# A nanobody against the molybdopterin synthase sulfur carrier subunit

The most distinctive residue of this site is the glycine that ends the target chain. The target is the bacterial molybdopterin synthase sulfur carrier subunit, which carries sulfur on that glycine.

Target sequence: MKVTFRAFADLREIIGAREKDLSLPEGETVGGLLKGLCEAHSGLERKIFDAPGRIKPFIIVLKNGRSINSLQNLDTVIDEGDVIALFPPIAGG

Starting nanobody: EVQLVESGGGVVQPGGSLRLSCAASGFTIGDDIMYWYRQAAGIERELIAYILPDDTIQYVDSVKGRFTISRDNSENTMYLQMNSLRAEDTGLYYCARLSIALALYSDNEDDYVHWGQGTLVTVSS

Computed backbone of the complex, before any changes:
């Protein structure tokens, strides 16, 4: 299935693009997508996770503009044509 | 155009309370990511809380249980209720907006992130 992943702010440098078109297995989850991206991009895991399977509190993950916190978090199933967006905190300190 | 105006700052004793307001214009506050940040003298700005369009809320640990973020969509205003204030809470408090729609369109952060001018909170005896 085809999925669009979008990165914002300093995550764009880590990923090397503002968006990527991904081909994912049917039934893939947001957690699986992020795990695959972390395996492909050095430094990404440190930016978005504070422990295995735990996203940092101020990293925002949207599925089609909707927070995964209002869905099934990392177990949220991704569908054909979905857009997954990842926002770090704005205004670095 | 887009504006954010903070108010409600002032001088308060330790243990006191303040309620900050962030009045928004030029956009619908319930459609976007809204943040509260603070900045003490000599320190970088610190994110302290956010609220999402779906009412997801997060706080940093240092304010959790003492501060409450809320939003009134009919008044296009976000609030920060600050209780049990401490000297360490002294600083300039900013609200900020991230437009989800514009962020998907623009590479320029200045197009989709907007800041208020800040309201000063001083906690001192």
């Amino acid at each position: 299935m085809k999925v669009t992943f979008r990165a914002f702010a300093d995550l764009r440098e880590i990923i090397g693009a503002r968006e990527k078109d991904l081909s994912l297995p049917e039934g893939e989850t947001v957690g699986g997508l992020l795990k695959g991206l972390c395996e492909a991009h050095s430094g990404l895991e440190r930016k978005i996770f504070d422990a295995p399977g735990r996203i940092k509190p101020f990293i925002i993950v949207l599925k089609n503009g909707r927070s995964i916190n209002s869905l099934q978090n990392l177990d949220t199933v991704i569908d054909e044509g979905d857009v997954i967006a990842l926002f770090p905190p704005i205004a670095g300190g | 155009e887009v504006q954010l105006v903070e108010s409600g700052g002032g001088v308060v004793q330790p243990g006191g309370s303040l309620r900050l307001s962030c009045a928004a214009s030029g956009f619908t506050i319930g459609d976007d990511i809204m943040y509260w940040y603070r900045q003490a003298a000599g320190i970088e700005r610190e994110l302290i809380a956010y609220i999402l369009p779906d009412d997801t809320i997060q706080y940093v640990d240092s304010v959790k249980g003492r501060f409450t973020i809320s939003r009134d969509n009919s008044e296009n205003t976000m609030y920060l209720q600050m209780n049990s204030l401490r000297a360490e809470d002294t600083g300039l408090y900013y609200c900020a907006r991230l437009s989800i729609a514009l962020a998907l369109y623009s590479d320029n952060e200045d197009d989709y992130v907007h800041w208020g001018q800040g309201t000063l909170v001083t906690v001192s005896s």

All structures and binding outcomes here are computed, not measured. Target residues are labelled as such, and all others belong to the binder, which is numbered sequentially rather than by an antibody scheme.

Initially, CDR2 lies against target Phe58 and Ile60, framework Tyr37 holds target Ile90, and CDR3 reaches target Phe8, Leu62, Phe87, Arg12 and Arg18. Each mutant is built from and compared with the reference, the best design so far.

## 1. L104M and V113W

With L104M and V113W, the predicted association with the target improves. In CDR3, Leu104 lies against target Phe8, whereas Met104 reaches target Val83 and Ala85, and its backbone hydrogen bond moves from target Arg18 to Arg6. Trp113, like valine, meets target Ile90. Flexible methionine may suit the nonpolar strand surface, though neither substitution is isolated. Both are carried forward.

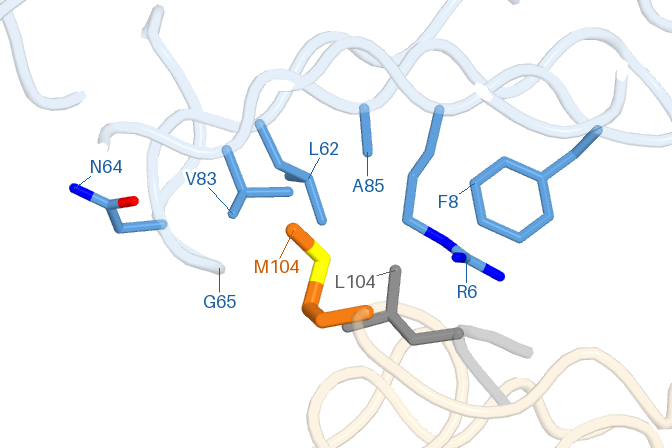
L104M, with the old side chain gray, the new one orange, and target residues including Phe8, Val83 and Ala85 blue. Only one of the repeated predictions is pictured each time, with dashes for its possible hydrogen bonds; the text follows the consensus of the predictions, so the two can differ.

## 2. Q58M and L98D

Q58M with L98D is expected to weaken binding. Met58 keeps target Phe58 but loses target Pro57, and Asp98 only grazes target Phe87, which leucine covers. The binder shifts, and Ile100 leaves target Leu62 and Gly65. A carboxylate beside a hydrophobic ring is a plausible cost. The reference stays.

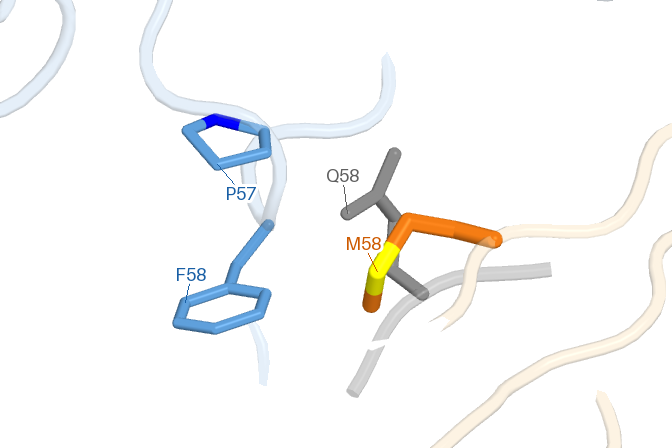
Q58M beside target Pro57 and Phe58.

## 3. W113R

When W113R is applied, modelled contact with the target weakens. Arginine still lies against target Ile90, but the Ala103 backbone loses its hydrogen bond to target Arg6. A charged side chain probably partners isoleucine less well than an indole does, and Trp113 is retained.

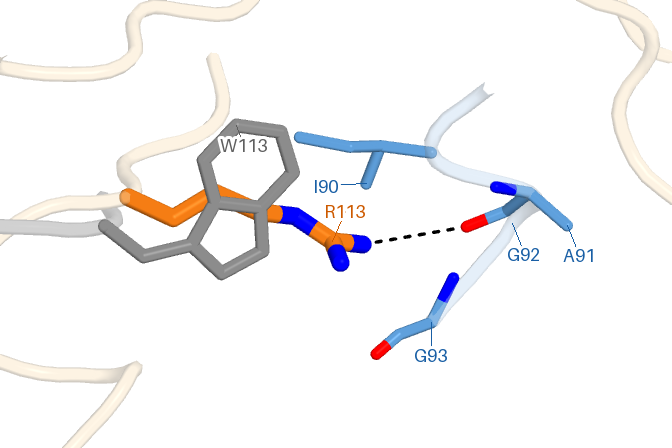
W113R near the target tail, Ile90 to Gly93.

## 4. Y35V, Y59F, Y105F and S106T

The predicted grip of the Y35V, Y59F, Y105F and S106T mutant loosens. Val35 gives up a glancing contact with target Ile60, both phenylalanines remain peripheral, and Thr106 loses the backbone hydrogen bond to target Arg6. New bonds from Asp107 to target Arg12 and Arg18 apparently do not compensate. No single cause can be assigned, and all four are dropped.

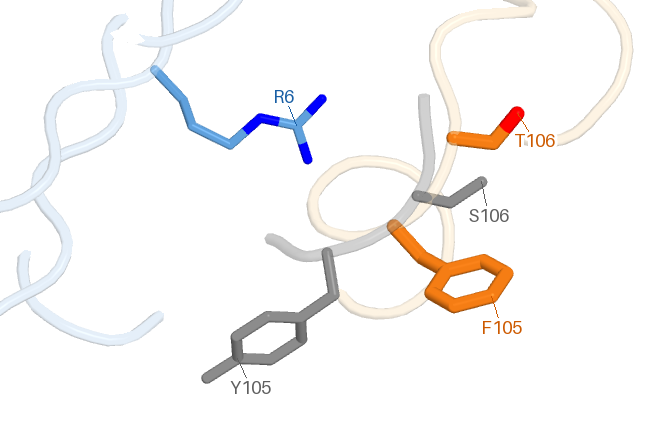
S106T and Y105F beside target Arg6.

## 5. L98F

L98F destabilizes the modelled complex. Phe98 keeps target Phe87 and adds target Phe8, but Ile100, Ala103 and Met104 lose target Gly65, Phe87 and Ala85, respectively. The larger ring seems to gain contact at the expense of its CDR3 neighbours. Leu98 stays.

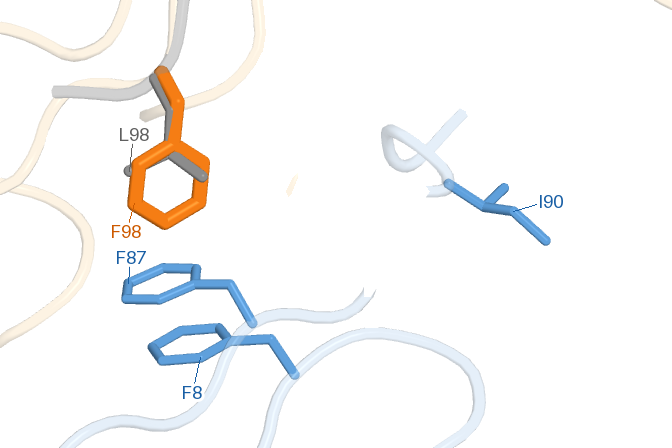
L98F among target Phe8, Phe87 and Ile90.

## 6. Y50H

Y50H is predicted to strengthen binding. In CDR2, His50 gives up tyrosine's hydrogen bond to the target Pro57 backbone while still resting on target Phe58 and Ile60. Asp107 regains its salt bridge to target Arg18, but that also happens in mutants 4 and 5, so a better fit of the smaller ring may matter more. This becomes the reference.

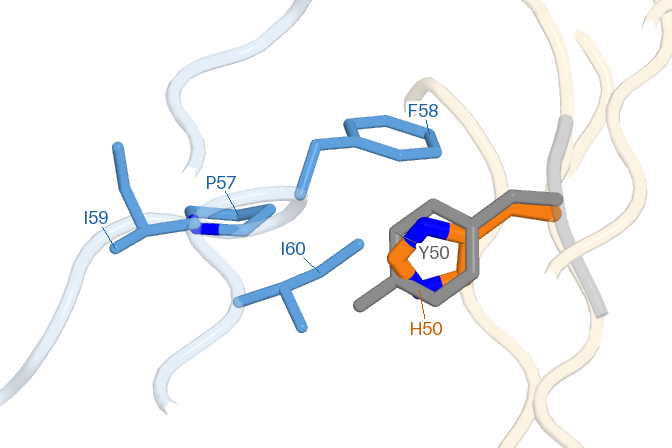
Y50H against target Pro57 to Ile60.

## 7. L52D, L98A, M104L and D107L

With L52D, L98A, M104L and D107L, the computed association deteriorates sharply. Asp52 leaves target Ile60, and Ala98 hardly reaches target Phe87. Leu104 trades target Ala85 for target Asn64 and Gly65, while Leu107 cannot form aspartate's salt bridges to target Arg6 and Arg18. Lost hydrophobic cover and lost charge pairing probably add up. None is kept.

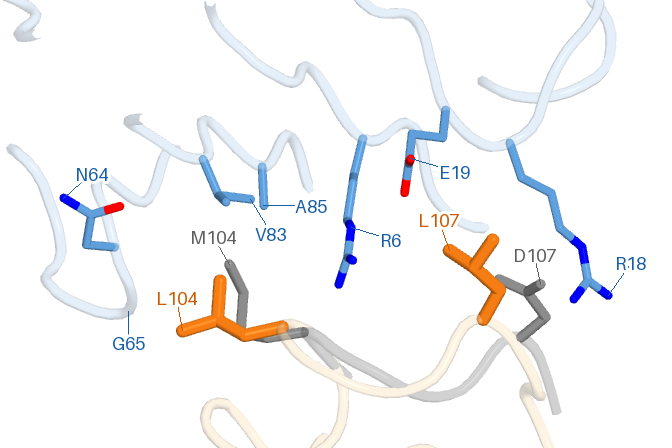
M104L and D107L with target Arg6, Arg18, Val83 and Ala85.

## 8. H50Y and A101R

H50Y with A101R is expected to weaken binding greatly. Tyr50 recovers its hydrogen bond to target Pro57, Arg101 finds no stable partner, and Tyr37 loses its packing against target Ile90. Undoing Y50H presumably contributes, but the contacts do not explain so large a drop. The reference stands.

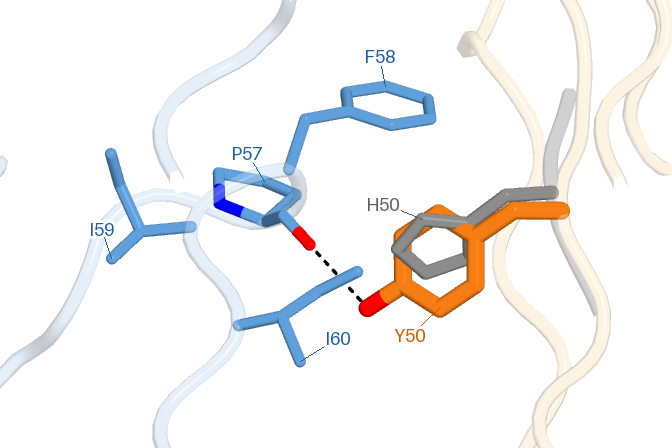
H50Y beside target Pro57, Phe58 and Ile60.

## 9. D54T and S106T

When D54T and S106T are applied, predicted contact with the target weakens. Thr54 still touches target Ser70 but lacks aspartate's hydrogen bond to its backbone, and Leu52 slips off target Ile60. Thr106 again loses the backbone bond to target Arg6. Either substitution could be responsible, and both are discarded.

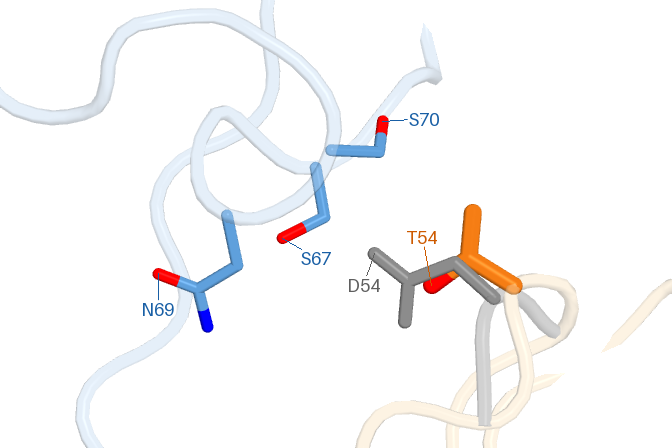
D54T near target Ser67, Asn69 and Ser70.

## 10. T56I, Q58W, S106G and N108D

The modelled grip of the T56I, Q58W, S106G and N108D mutant tightens. Ile56 settles against target Asn69, which threonine only brushes, and Trp58 offers a broader surface to target Pro57 and Phe58. The Gly106 backbone bonds to target Arg18 as well as Arg6. Asp108 replaces an unengaged asparagine and forms salt bridges with target Arg12 and Arg18.

Fuller packing, glycine's backbone freedom and complementary charge may all help, though their shares cannot be separated. All four enter the reference.

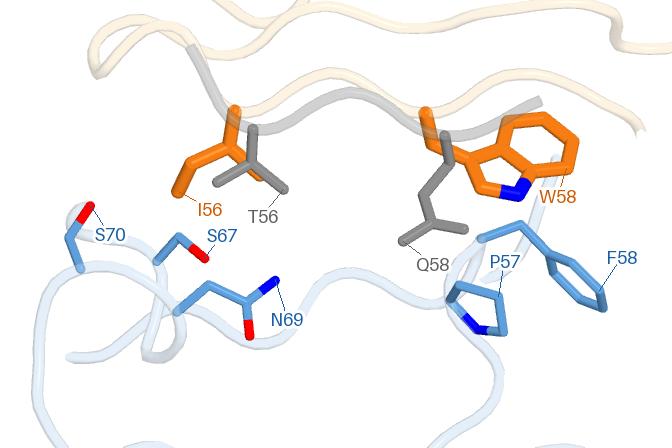
Q58W and T56I with target Pro57, Phe58 and Asn69.

## 11. I100M

I100M strongly destabilizes the predicted complex. Methionine meets target Leu62 and Gly65 as isoleucine does, yet Asp108 loses its salt bridges, with Glu109 taking over at target Arg12. Branched isoleucine may hold CDR3 in a shape that the more flexible methionine cannot. Ile100 stays.

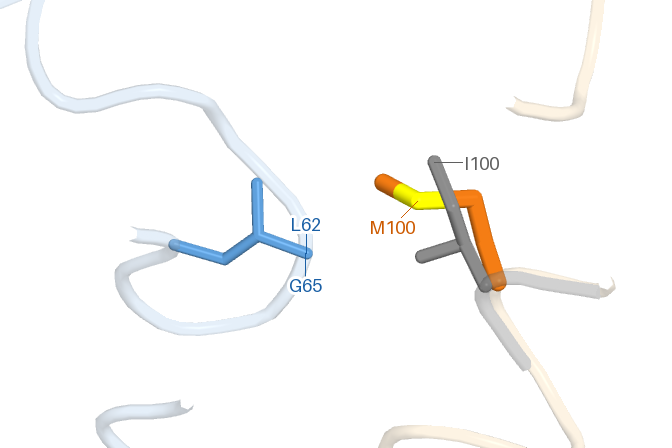
I100M against target Leu62 and Gly65.

## 12. H50Y and I100Q

H50Y with I100Q is predicted to weaken binding substantially. Both retain their packing and add hydrogen bonds, Tyr50 to the target Pro57 backbone and Gln100 to that of target Gly65. However, Asp108 loses target Arg12 and Arg45 loses target Gly92. The new bonds may not repay placing an amide against a leucine, and tyrosine is already disfavored at position 50. Neither is kept.

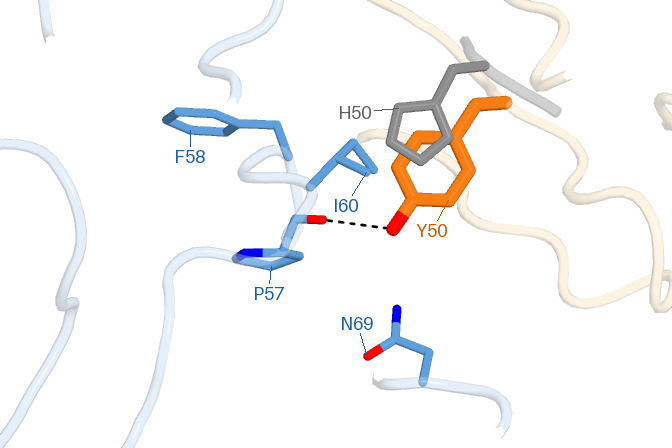
H50Y with target Pro57, Phe58, Ile60 and Asn69.

## 13. I33F and G106Y

With I33F and G106Y, the predicted association deteriorates severely. In the reference, Ile33 of CDR1 rests on target Ile60, and Gly106 bonds to target Arg6 and Arg18. Either ring might crowd its site, but the mutant cannot be placed reliably, so no contacts confirm this. The reference is unchanged.

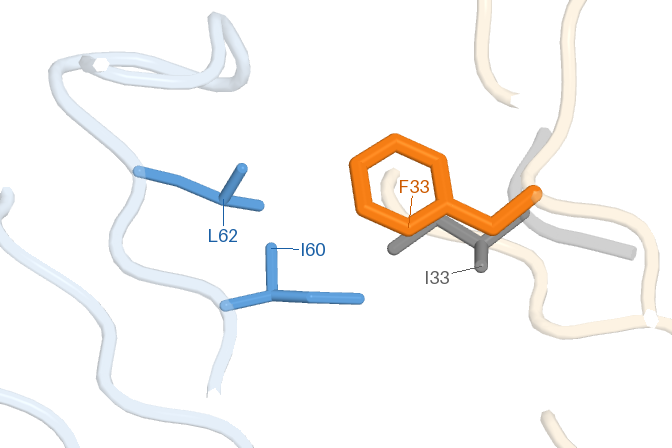
I33F near target Ile60 and Leu62.

## 14. D54E

D54E is expected to leave binding about as it is. Aspartate's hydrogen bond to target Ser70 gives way to glutamate packing against the same residue, suggesting room for either acid. Asp54 is retained.

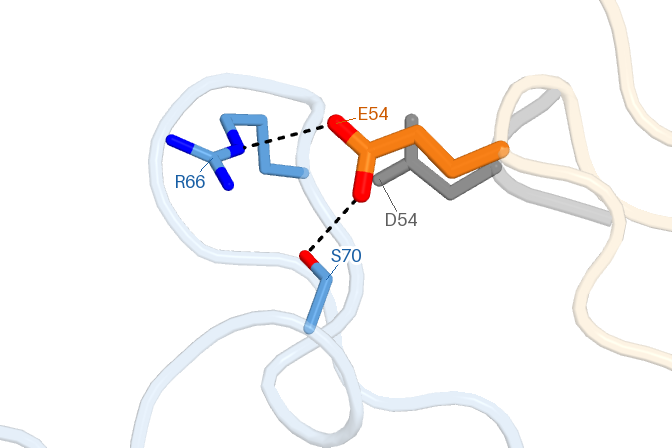
D54E beside target Arg66 and Ser70.

## 15. I100W and D107T

When I100W and D107T are applied, computed contact with the target weakens drastically. No trustworthy arrangement of the complex emerges, leaving the new contacts unknown. Asp107 only skims target Arg18 in the reference, so tryptophan's bulk against target Leu62 and Gly65 is the likelier, though unproven, cause. Both are dropped.

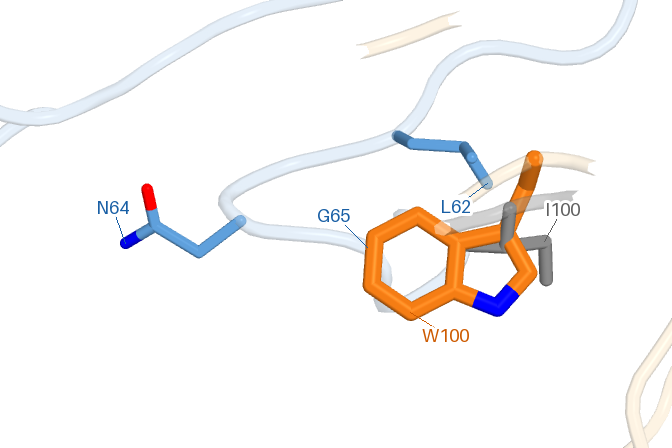
I100W with target Leu62, Asn64 and Gly65.

## 16. W58E, A103I, Y105V and D108G

The predicted grip of the W58E, A103I, Y105V and D108G mutant loosens. Glu58 keeps tryptophan's partners but brings charge to a nonpolar patch. Ile103 stays on target Phe8 and Phe87 without the backbone bond to target Arg6, and Val105 leaves target Val83. Gly108 exchanges salt bridges for a backbone bond to target Arg18, while Gly106 loses its own bonds. The cost may be shared, and the reference holds.

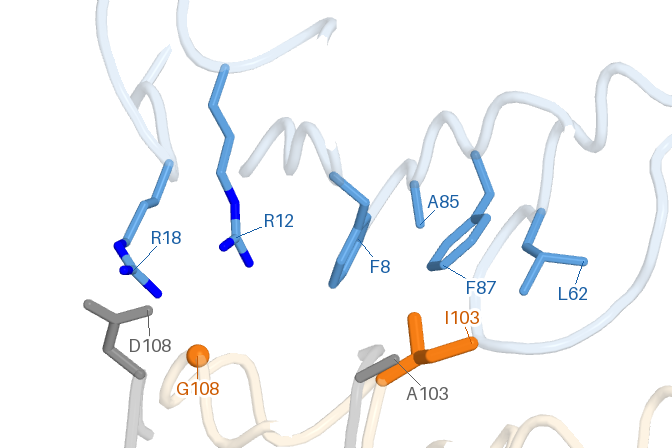
A103I and D108G with target Phe8, Arg12, Arg18 and Phe87.

## 17. H50Y, M104R, Y105D and G106P

Together, H50Y, M104R, Y105D and G106P greatly destabilize the modelled complex. Tyr50 again bonds to target Pro57, but Arg104 abandons methionine's broad footprint, including target Leu62, Val83, Ala85 and Phe87. Asp105 disengages, Pro106 loses glycine's backbone bonds, and Asp108 loses its salt bridges. Added charges and a rigid proline probably disrupt this stretch of CDR3. None is carried forward.

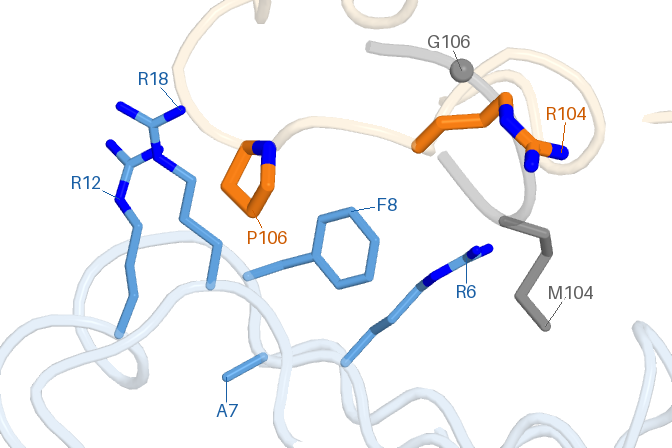
M104R and G106P near target Arg6, Phe8 and Arg18, with the old binder laid onto the new pose.

## What this target wants from a binder

The best design is mutant 10, carrying Y50H, T56I, Q58W, L104M, S106G, N108D and V113W. It is predicted to bind far better than the start, with a confidently modelled interface.

Final sequence: EVQLVESGGGVVQPGGSLRLSCAASGFTIGDDIMYWYRQAAGIERELIAHILPDDIIWYVDSVKGRFTISRDNSENTMYLQMNSLRAEDTGLYYCARLSIALAMYGDDEDDYWHWGQGTLVTVSS

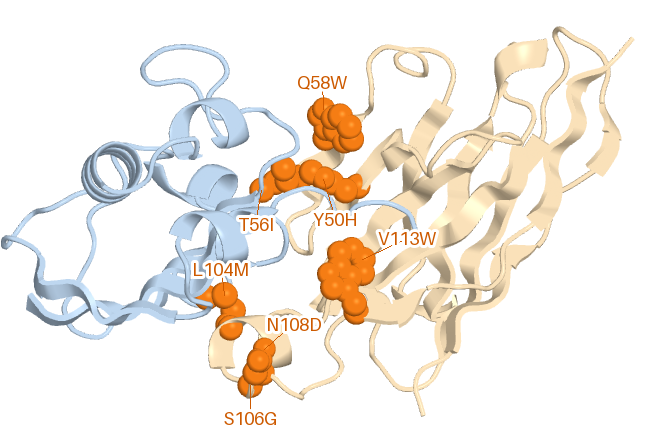
The final complex, with the target pale blue, the binder pale orange and side chains that differ from the start as orange spheres.

The predictions favor nonpolar CDR3 side chains of well-matched size: Leu98 on target Phe87, Ile100 on target Leu62 and Gly65, Met104 across target Val83 and Ala85, and Trp113 on target Ile90. Facing target Phe58, histidine is preferred to tyrosine at position 50, while position 54 accepts either acid. Ile56 and Trp58 for packing, flexible Gly106, and acidic Asp108 opposite target Arg12 and Arg18 are supported as a group. Met104 likewise improves the design only as part of a pair.

Single substitutions argue against phenylalanine at 98, methionine at 100 and arginine at 113. Combined mutants also caution against charge on the hydrophobic patches and bulky or rigid residues at 106. An added contact is not enough in these models, particularly when CDR3 gives up others in exchange.